Interviewer: The target is an archaeal DUF4258 domain-containing protein: MWIEILLKKINRKNITITFSPHVFDRKEYWNLDLDKIEETIKLGKIFEKKCERPNKICFQRYFGKENITYIVITRFHKEFIEVKTTWPKKGR

The starting nanobody, numbered sequentially along its chain, is: QVQLQESGGGLVQPGGSLRLSCAASGDLSNIFRVGWYRQAPGHQRELVAVKYSSGSEVYTESVKGRFTISRDNARKMVYLQMNSLKPEDTAVYYCNARLLVPYYGGFTLVDYWGQGTQVTVSS

In silico complex, binder last:
Amino acid sequence: MWIEILLKKINRKNITITFSPHVFDRKEYWNLDLDKIEETIKLGKIFEKKCERPNKICFQRYFGKENITYIVITRFHKEFIEVKTTWPKKGR
Amino acid sequence: QVQLQESGGGLVQPGGSLRLSCAASGDLSNIFRVGWYRQAPGHQRELVAVKYSSGSEVYTESVKGRFTISRDNARKMVYLQMNSLKPEDTAVYYCNARLLVPYYGGFTLVDYWGQGTQVTVSS
């Protein structure tokens, strides 16, 4: 599938991750843990229903200590993965 | 660019105290977090304490109640007060700063590290 092909071309564990300036526009983003957002991209599961051709990939990862899931919507570029928007949700 | 220099390490008896200092220089305007990590011989570097720009603090379990991270923005200093020291606290301690820096019209996270300071707790 197109997602598998993209992930073979771009190693999400060893690439620069950038944050769009719009990530910081909303006040609720002041509570965002950027370390968890990076971990979600590197180790998280793909939420295929929110992915869009050719390069929009959604990652999600549950953090058990905080009982919180991060949702991270990205665009893949040749040399970096760009975080477009992200939000935490309570629970799995 | 950011440069970090640790000081305050040394030899101390069990139950003693040390205060580690980290002098920071360069462009500090976009710090996301500062922290202290440690590495004992034969072990991986581990988190000891971090302080986020929000004011939130996180400590590894083995140092809670004994160690305190603090930051003096005017002096560009990061501190680690270490009380009730134990032999298992023996390690090289590293100062860390993680910053948001401009990249391709957005921002990325970059880590800076000091050279480390030795803390030895032995009777």

Designer: Every structure and binding outcome here is computed rather than measured.

Interviewer: The binder's Phe107, in CDR3, rests against the target's Phe24 and shares a backbone hydrogen bond with its Phe19. With Phe107→Asp as the only difference, would binding stay the same?

Designer: No, predicted binding falls sharply, and no reliable pose emerges. A small charged group probably suits this hydrophobic patch poorly.

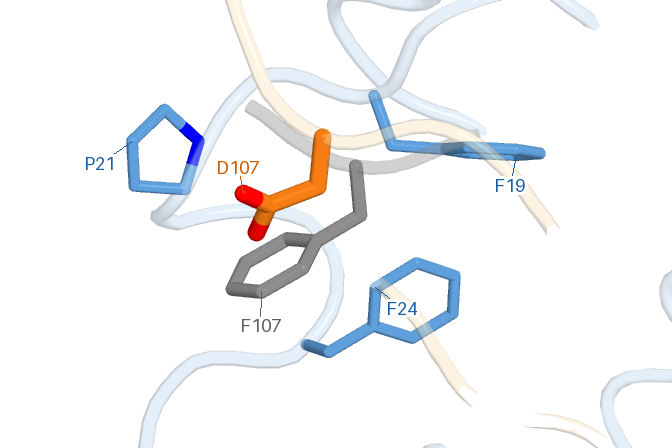
Phe107→Asp near the target's Phe19, Pro21 and Phe24, with the old side chain gray, the new orange and target residues blue. Dashes in these pictures mark polar contacts in a single prediction; some don't hold up in repeat predictions, and the text doesn't count them.

Interviewer: In CDR1, Arg33 forms a salt bridge with the target's Asp35. Does Arg33→Tyr retain less affinity?

Designer: Far less, as modelled, with no dependable placement. Tyrosine cannot replace the positive charge, which likely anchors the loop.

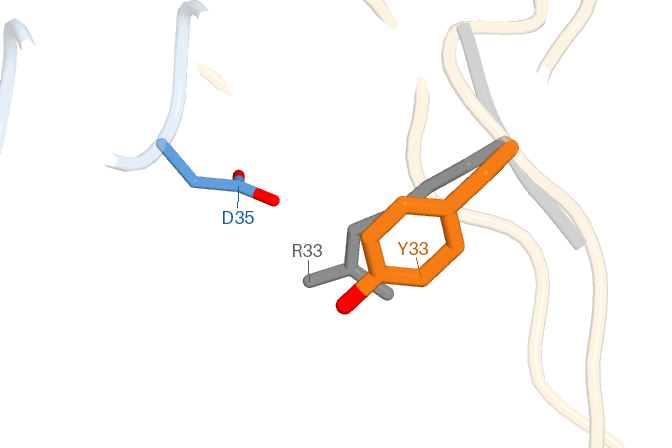
Arg33→Tyr, laid onto the earlier pose, near the target's Asp35.

Interviewer: Back at the ring touching the target's Phe24, would Phe107→Tyr change binding?

Designer: Yes, it is predicted to bind more strongly and becomes the baseline. Tyrosine keeps both contacts and adds the target's Pro21, while the binder's Phe32 gains the target's Asp35. The extended ring probably covers the patch better.

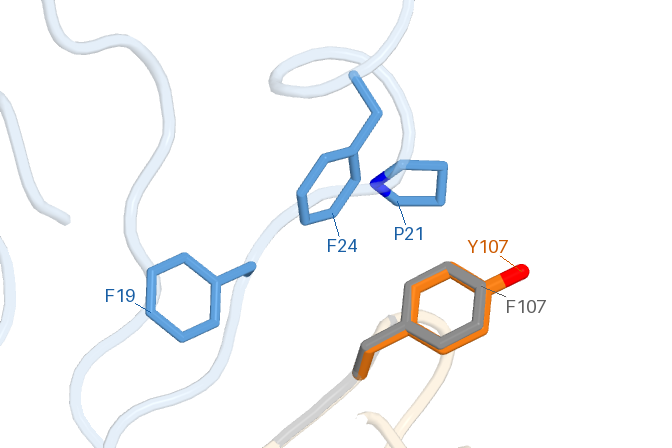
Phe107→Tyr near the target's Phe19, Pro21 and Phe24.

Interviewer: Arg33→Trp replaces the partner of the target's Asp35, and Gly106→Arg a CDR3 residue grazing its Phe19 and Pro21. Would the pair hold more firmly?

Designer: No, the modelled hold is much weaker and the pose uncertain. Losing the salt bridge could suffice, so Arg106 cannot be judged separately.

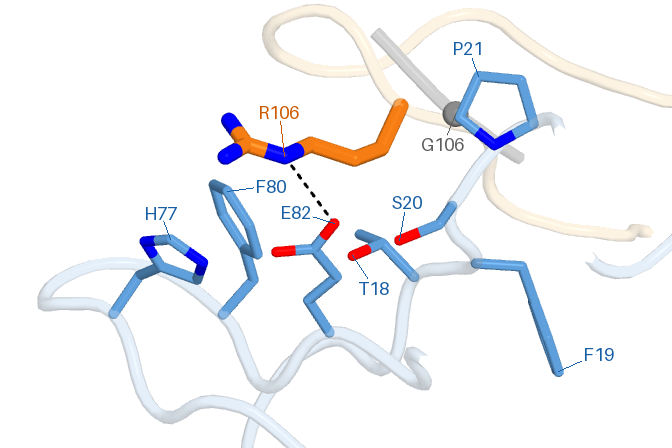
Gly106→Arg near the target's Thr18, Phe19, Pro21 and Glu82.

Interviewer: I'm considering Tyr107→Ile, where the ring meets the target's Pro21 and Phe24. Better or worse than the baseline?

Designer: Much worse, by prediction. The backbone bond and Phe24 contact survive, but Pro21 is lost. The binder's Leu100 also leaves the target's Phe24 and Leu34, and Leu109 leaves its Glu38. A flat ring may help seat the whole loop.

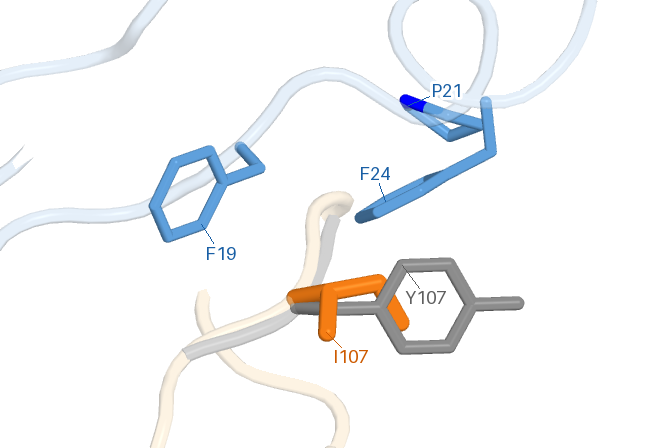
Tyr107→Ile near the target's Phe19, Pro21 and Phe24.

Interviewer: Arg98, in CDR3, forms salt bridges with the target's Asp35 and Glu38. Would Arg98→His leave binding unchanged?

Designer: No, computed binding drops steeply, without a convincing pose. Histidine is shorter and mostly neutral, so it probably cannot serve both acids.

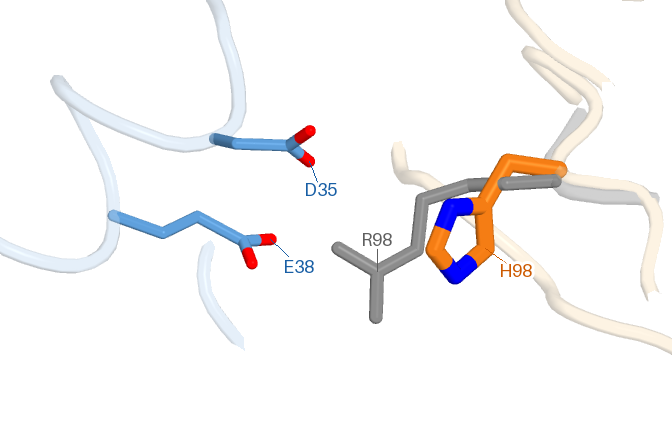
Arg98→His, laid onto the earlier pose, near the target's Asp35 and Glu38.

Interviewer: CDR3's Leu109 nestles against the target's Phe19, Leu34 and Glu38. Does Leu109→Pro keep less affinity?

Designer: Yes, far less is expected, and the placement is unresolved. Proline likely sacrifices hydrophobic reach while constraining the backbone.

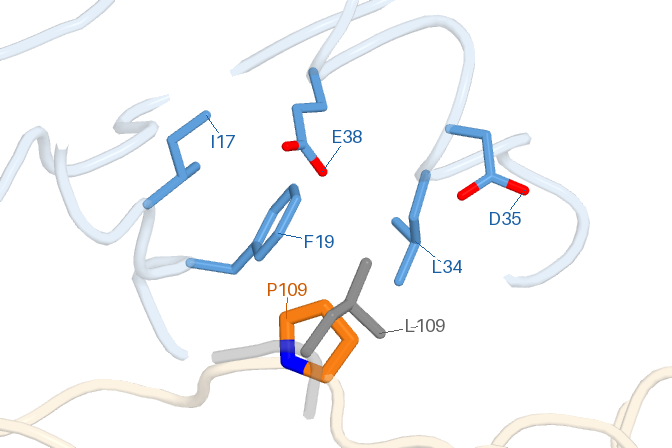
Leu109→Pro near the target's Phe19, Leu34 and Glu38.

Interviewer: Tyr52, in CDR2, hydrogen-bonds to the target's Asp35, and Leu100, in CDR3, touches its Phe24 and Leu34. Would Tyr52→Arg with Leu100→Val bind differently?

Designer: Yes, far more weakly in the prediction, with no trustworthy pose. Valine may be too short, or arginine awkward here; either could be responsible.

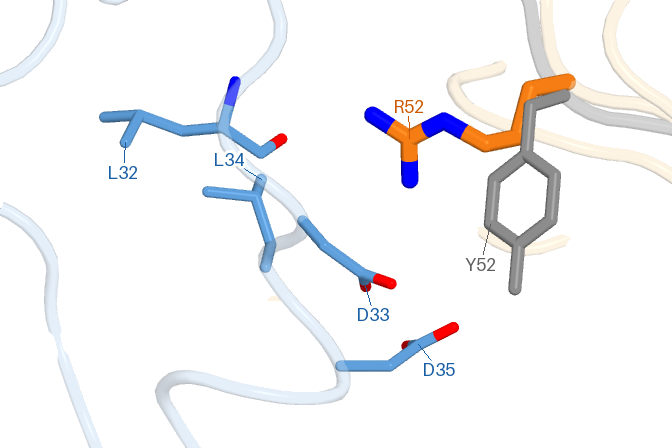
Tyr52→Arg, laid onto the earlier pose, near the target's Asp33 and Asp35.

Interviewer: Would Tyr107→Asn, at the contact with the target's Pro21 and Phe24, give a firmer grip?

Designer: No, the predicted grip is far looser and the pose unsettled. Asparagine is neutral, so aspartate's charge was probably not the whole problem: both lack the ring.

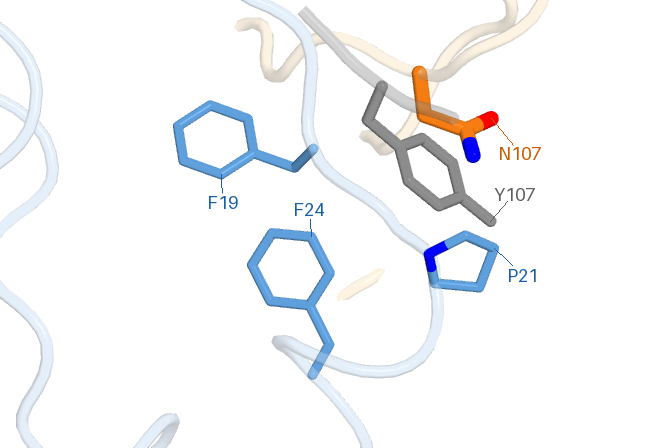
Tyr107→Asn near the target's Phe19, Pro21 and Phe24.

Interviewer: Consider Arg33→Ser, Leu100→Met and Tyr107→Trp. The old residues meet the target's Asp35, its Phe24 and Leu34, and its Phe19, Pro21 and Phe24, respectively. Better or worse?

Designer: Predicted binding is much worse, with no clear placement. The missing salt bridge is a plausible cause, leaving methionine and tryptophan unjudged.

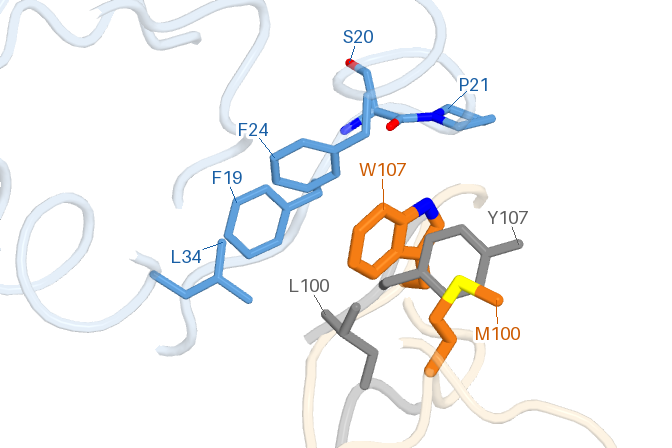
Tyr107→Trp and Leu100→Met near the target's Pro21, Phe24 and Leu34.

Interviewer: CDR2's Ser53 has no steady contact, and Gly106 skims the target's Phe19 and Pro21. With Ser53→Ile and Gly106→Asn, would binding stay the same?

Designer: No, predicted binding increases, and both edits join the baseline. Asn106 hydrogen-bonds to the target's Thr18 and Glu82 and rests on its Phe19, while Ile53 brushes its Trp30. The binder's Phe32 gains the target's Asp33, though Tyr103 and Tyr104 leave its Phe80. The hydrogen bonds may explain the gain, but neither edit is isolated.

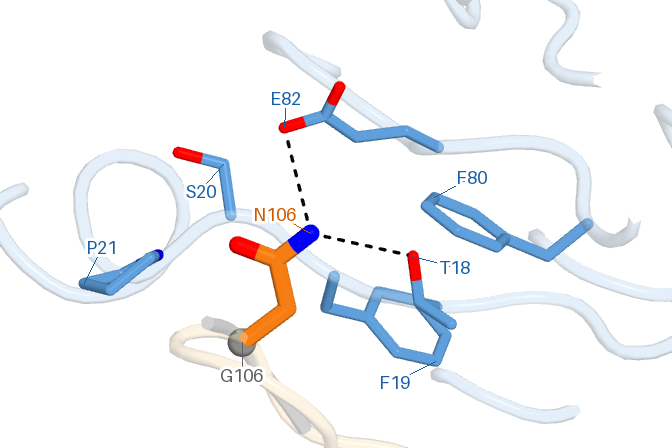
Gly106→Asn near the target's Thr18, Phe19 and Glu82.

Interviewer: Tyr107→His puts another ring over the target's Pro21 and Phe24. Does it retain less affinity?

Designer: Yes, the computed affinity is lower. The backbone bond remains and the binder's Tyr103 regains the target's Phe80, but histidine loses both Pro21 and Phe24. It is probably too small and polar.

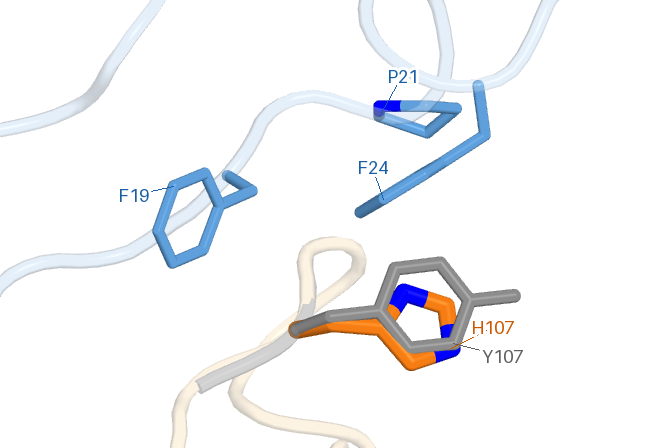
Tyr107→His near the target's Phe19, Pro21 and Phe24.

Interviewer: Ile31, in CDR1, makes no lasting target contact. Would Ile31→Ala make any difference?

Designer: Yes, modelled binding is stronger, and this becomes the baseline. Alanine makes no steady contact either, and the binder's Tyr52 loses its hydrogen bond to the target's Asp35. The contacts don't explain the gain.

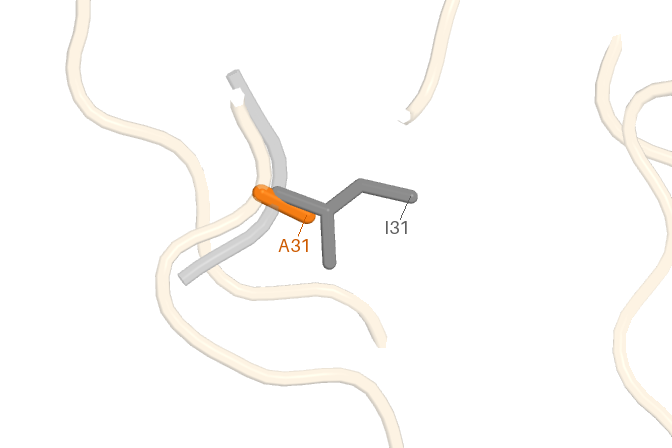
Ile31→Ala, with no target residue close enough to be drawn.

Interviewer: Tyr52 now only grazes the target's Asp35. Would Tyr52→Lys hold more firmly?

Designer: No, less firmly, by prediction. Lysine forms a salt bridge with the target's Asp33 but sits near its Lys36, where repulsion may outweigh the benefit.

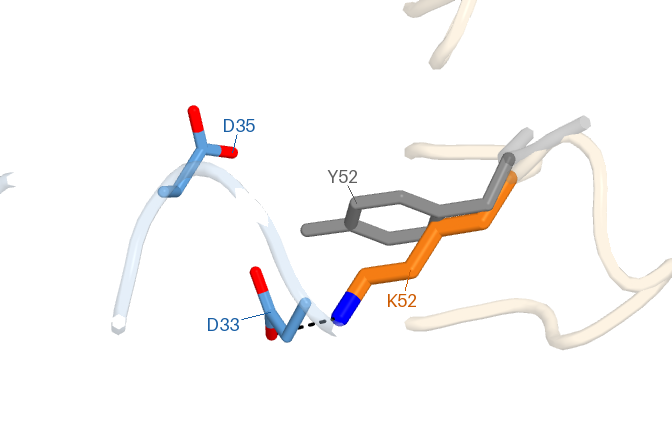
Tyr52→Lys near the target's Asp33 and Asp35.

Interviewer: Arg33→Leu and Tyr52→Ser replace a salt bridge and a light touch on the target's Asp35. Would that design be better or worse?

Designer: Worse, as computed. The pose shifts, with both new residues settling on the target's Trp30 and the binder's Ser54 leaving it. The binder's Phe32 trades the target's Asp33 and Leu34 for Phe24 and Trp30, and framework Gln44 meets the target's Glu66. Losing the charged anchor may permit this slide.

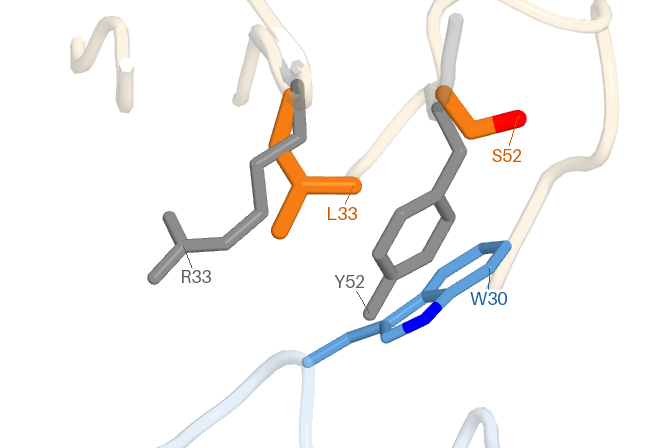
Arg33→Leu and Tyr52→Ser near the target's Trp30, with the old binder laid onto the new pose.

Interviewer: Phe32 covers the target's Asp33, Leu34 and Asp35, Ser54 touches its Trp30, and Thr108 hydrogen-bonds to its Ile17 backbone. Would Phe32→Tyr, Ser54→Tyr and Thr108→Ile leave binding unchanged?

Designer: No, predicted binding decreases. Tyr32 touches only the target's Leu34, hydrogen-bonding to its backbone. Tyr54 moves to the target's Asn31, and Ile108 swaps its hydrogen bond for contact with the target's Thr18. The binder's Leu100 also loses Leu34. Poorer packing may be responsible, but no single edit can be blamed.

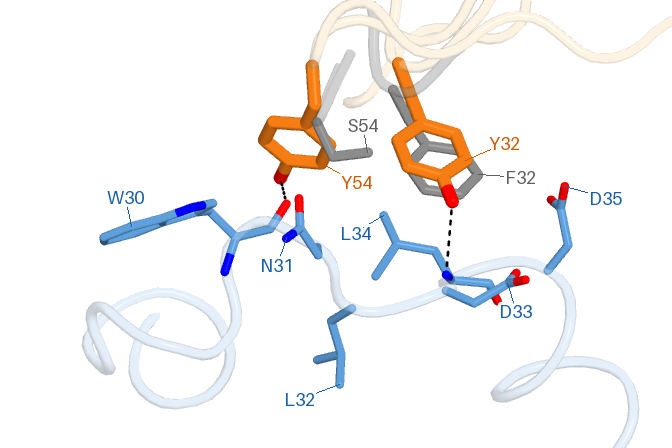
Phe32→Tyr and Ser54→Tyr near the target's Trp30, Asn31, Asp33, Leu34 and Asp35.

Interviewer: Take Ser54→Asn at the target's Trp30, Thr108→Val at its Ile17, and Tyr104→Arg, a CDR3 position now without steady contact. Does that retain less affinity?

Designer: No, it is predicted to hold more, and all three carry forward. Asn54 keeps the target's Trp30 and hydrogen-bonds to its Asn31, while Arg104 forms a salt bridge with its Glu79. Val108 gives up the hydrogen bond and, along with Asn106, packs against the target's Thr18; Tyr103 loses its Thr16. The new polar pairings plausibly help, though credit cannot be divided.

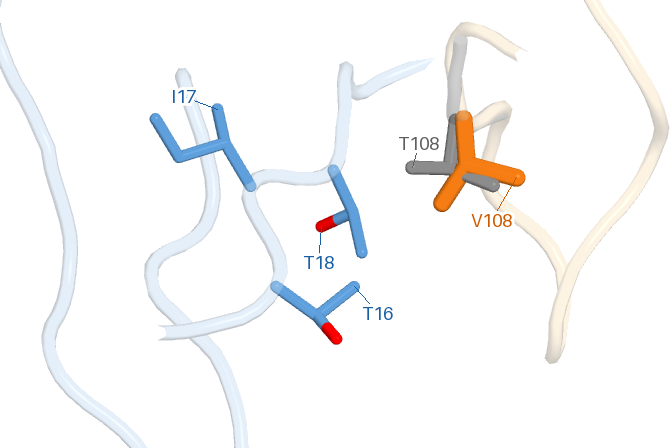
Thr108→Val near the target's Thr16, Ile17 and Thr18.

Interviewer: Asn54 engages the target's Trp30 and Asn31. Would Asn54→Tyr bind any differently?

Designer: Yes, more weakly in the model. Tyrosine touches Asn31 without the hydrogen bond, and both it and the binder's Ile53 lose Trp30. The ring is probably too bulky here.

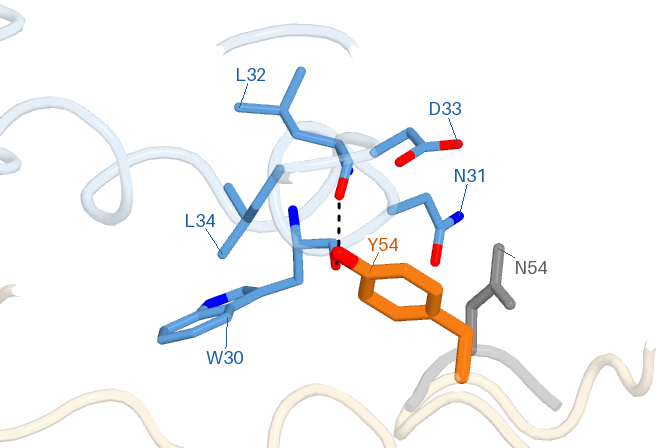
Asn54→Tyr near the target's Trp30 and Asn31.

Interviewer: Which design comes out best overall?

Designer: The one combining Ile31→Ala, Ser53→Ile, Ser54→Asn, Tyr104→Arg, Gly106→Asn, Phe107→Tyr and Thr108→Val. It has a confidently modelled interface and is predicted to bind far better than the start: QVQLQESGGGLVQPGGSLRLSCAASGDLSNAFRVGWYRQAPGHQRELVAVKYINGSEVYTESVKGRFTISRDNARKMVYLQMNSLKPEDTAVYYCNARLLVPYRGNYVLVDYWGQGTQVTVSS

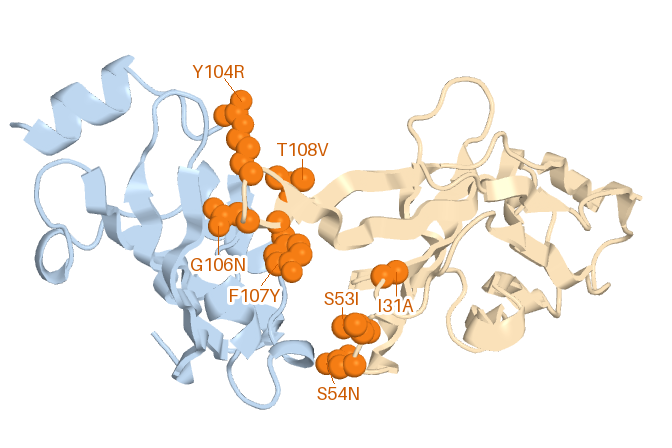
The final complex, with the target pale blue, the binder pale orange and side chains that differ from the start as orange spheres.

Interviewer: What does this target want from a binder?

Designer: The predictions favor arginines at binder positions 33 and 98, facing the target's acidic Asp35 and Glu38. They favor a ring at 107, preferably tyrosine, over its Pro21 and Phe24, with the backbone bonded to its Phe19. Binder Phe32, Leu100 and Leu109 supply hydrophobic packing around the target's Leu34.

Around that core, the favored design pairs Asn106 with the target's Thr18 and Glu82, Arg104 with its Glu79, and Asn54 with its Asn31. Ile53 and Val108 rest on the target's Trp30 and Thr18. These five arrive in groups, so their individual value is uncertain.

The predictions argue against removing either anchoring arginine, and against smaller residues at 107, proline at 109, lysine at 52 and tyrosine at 54.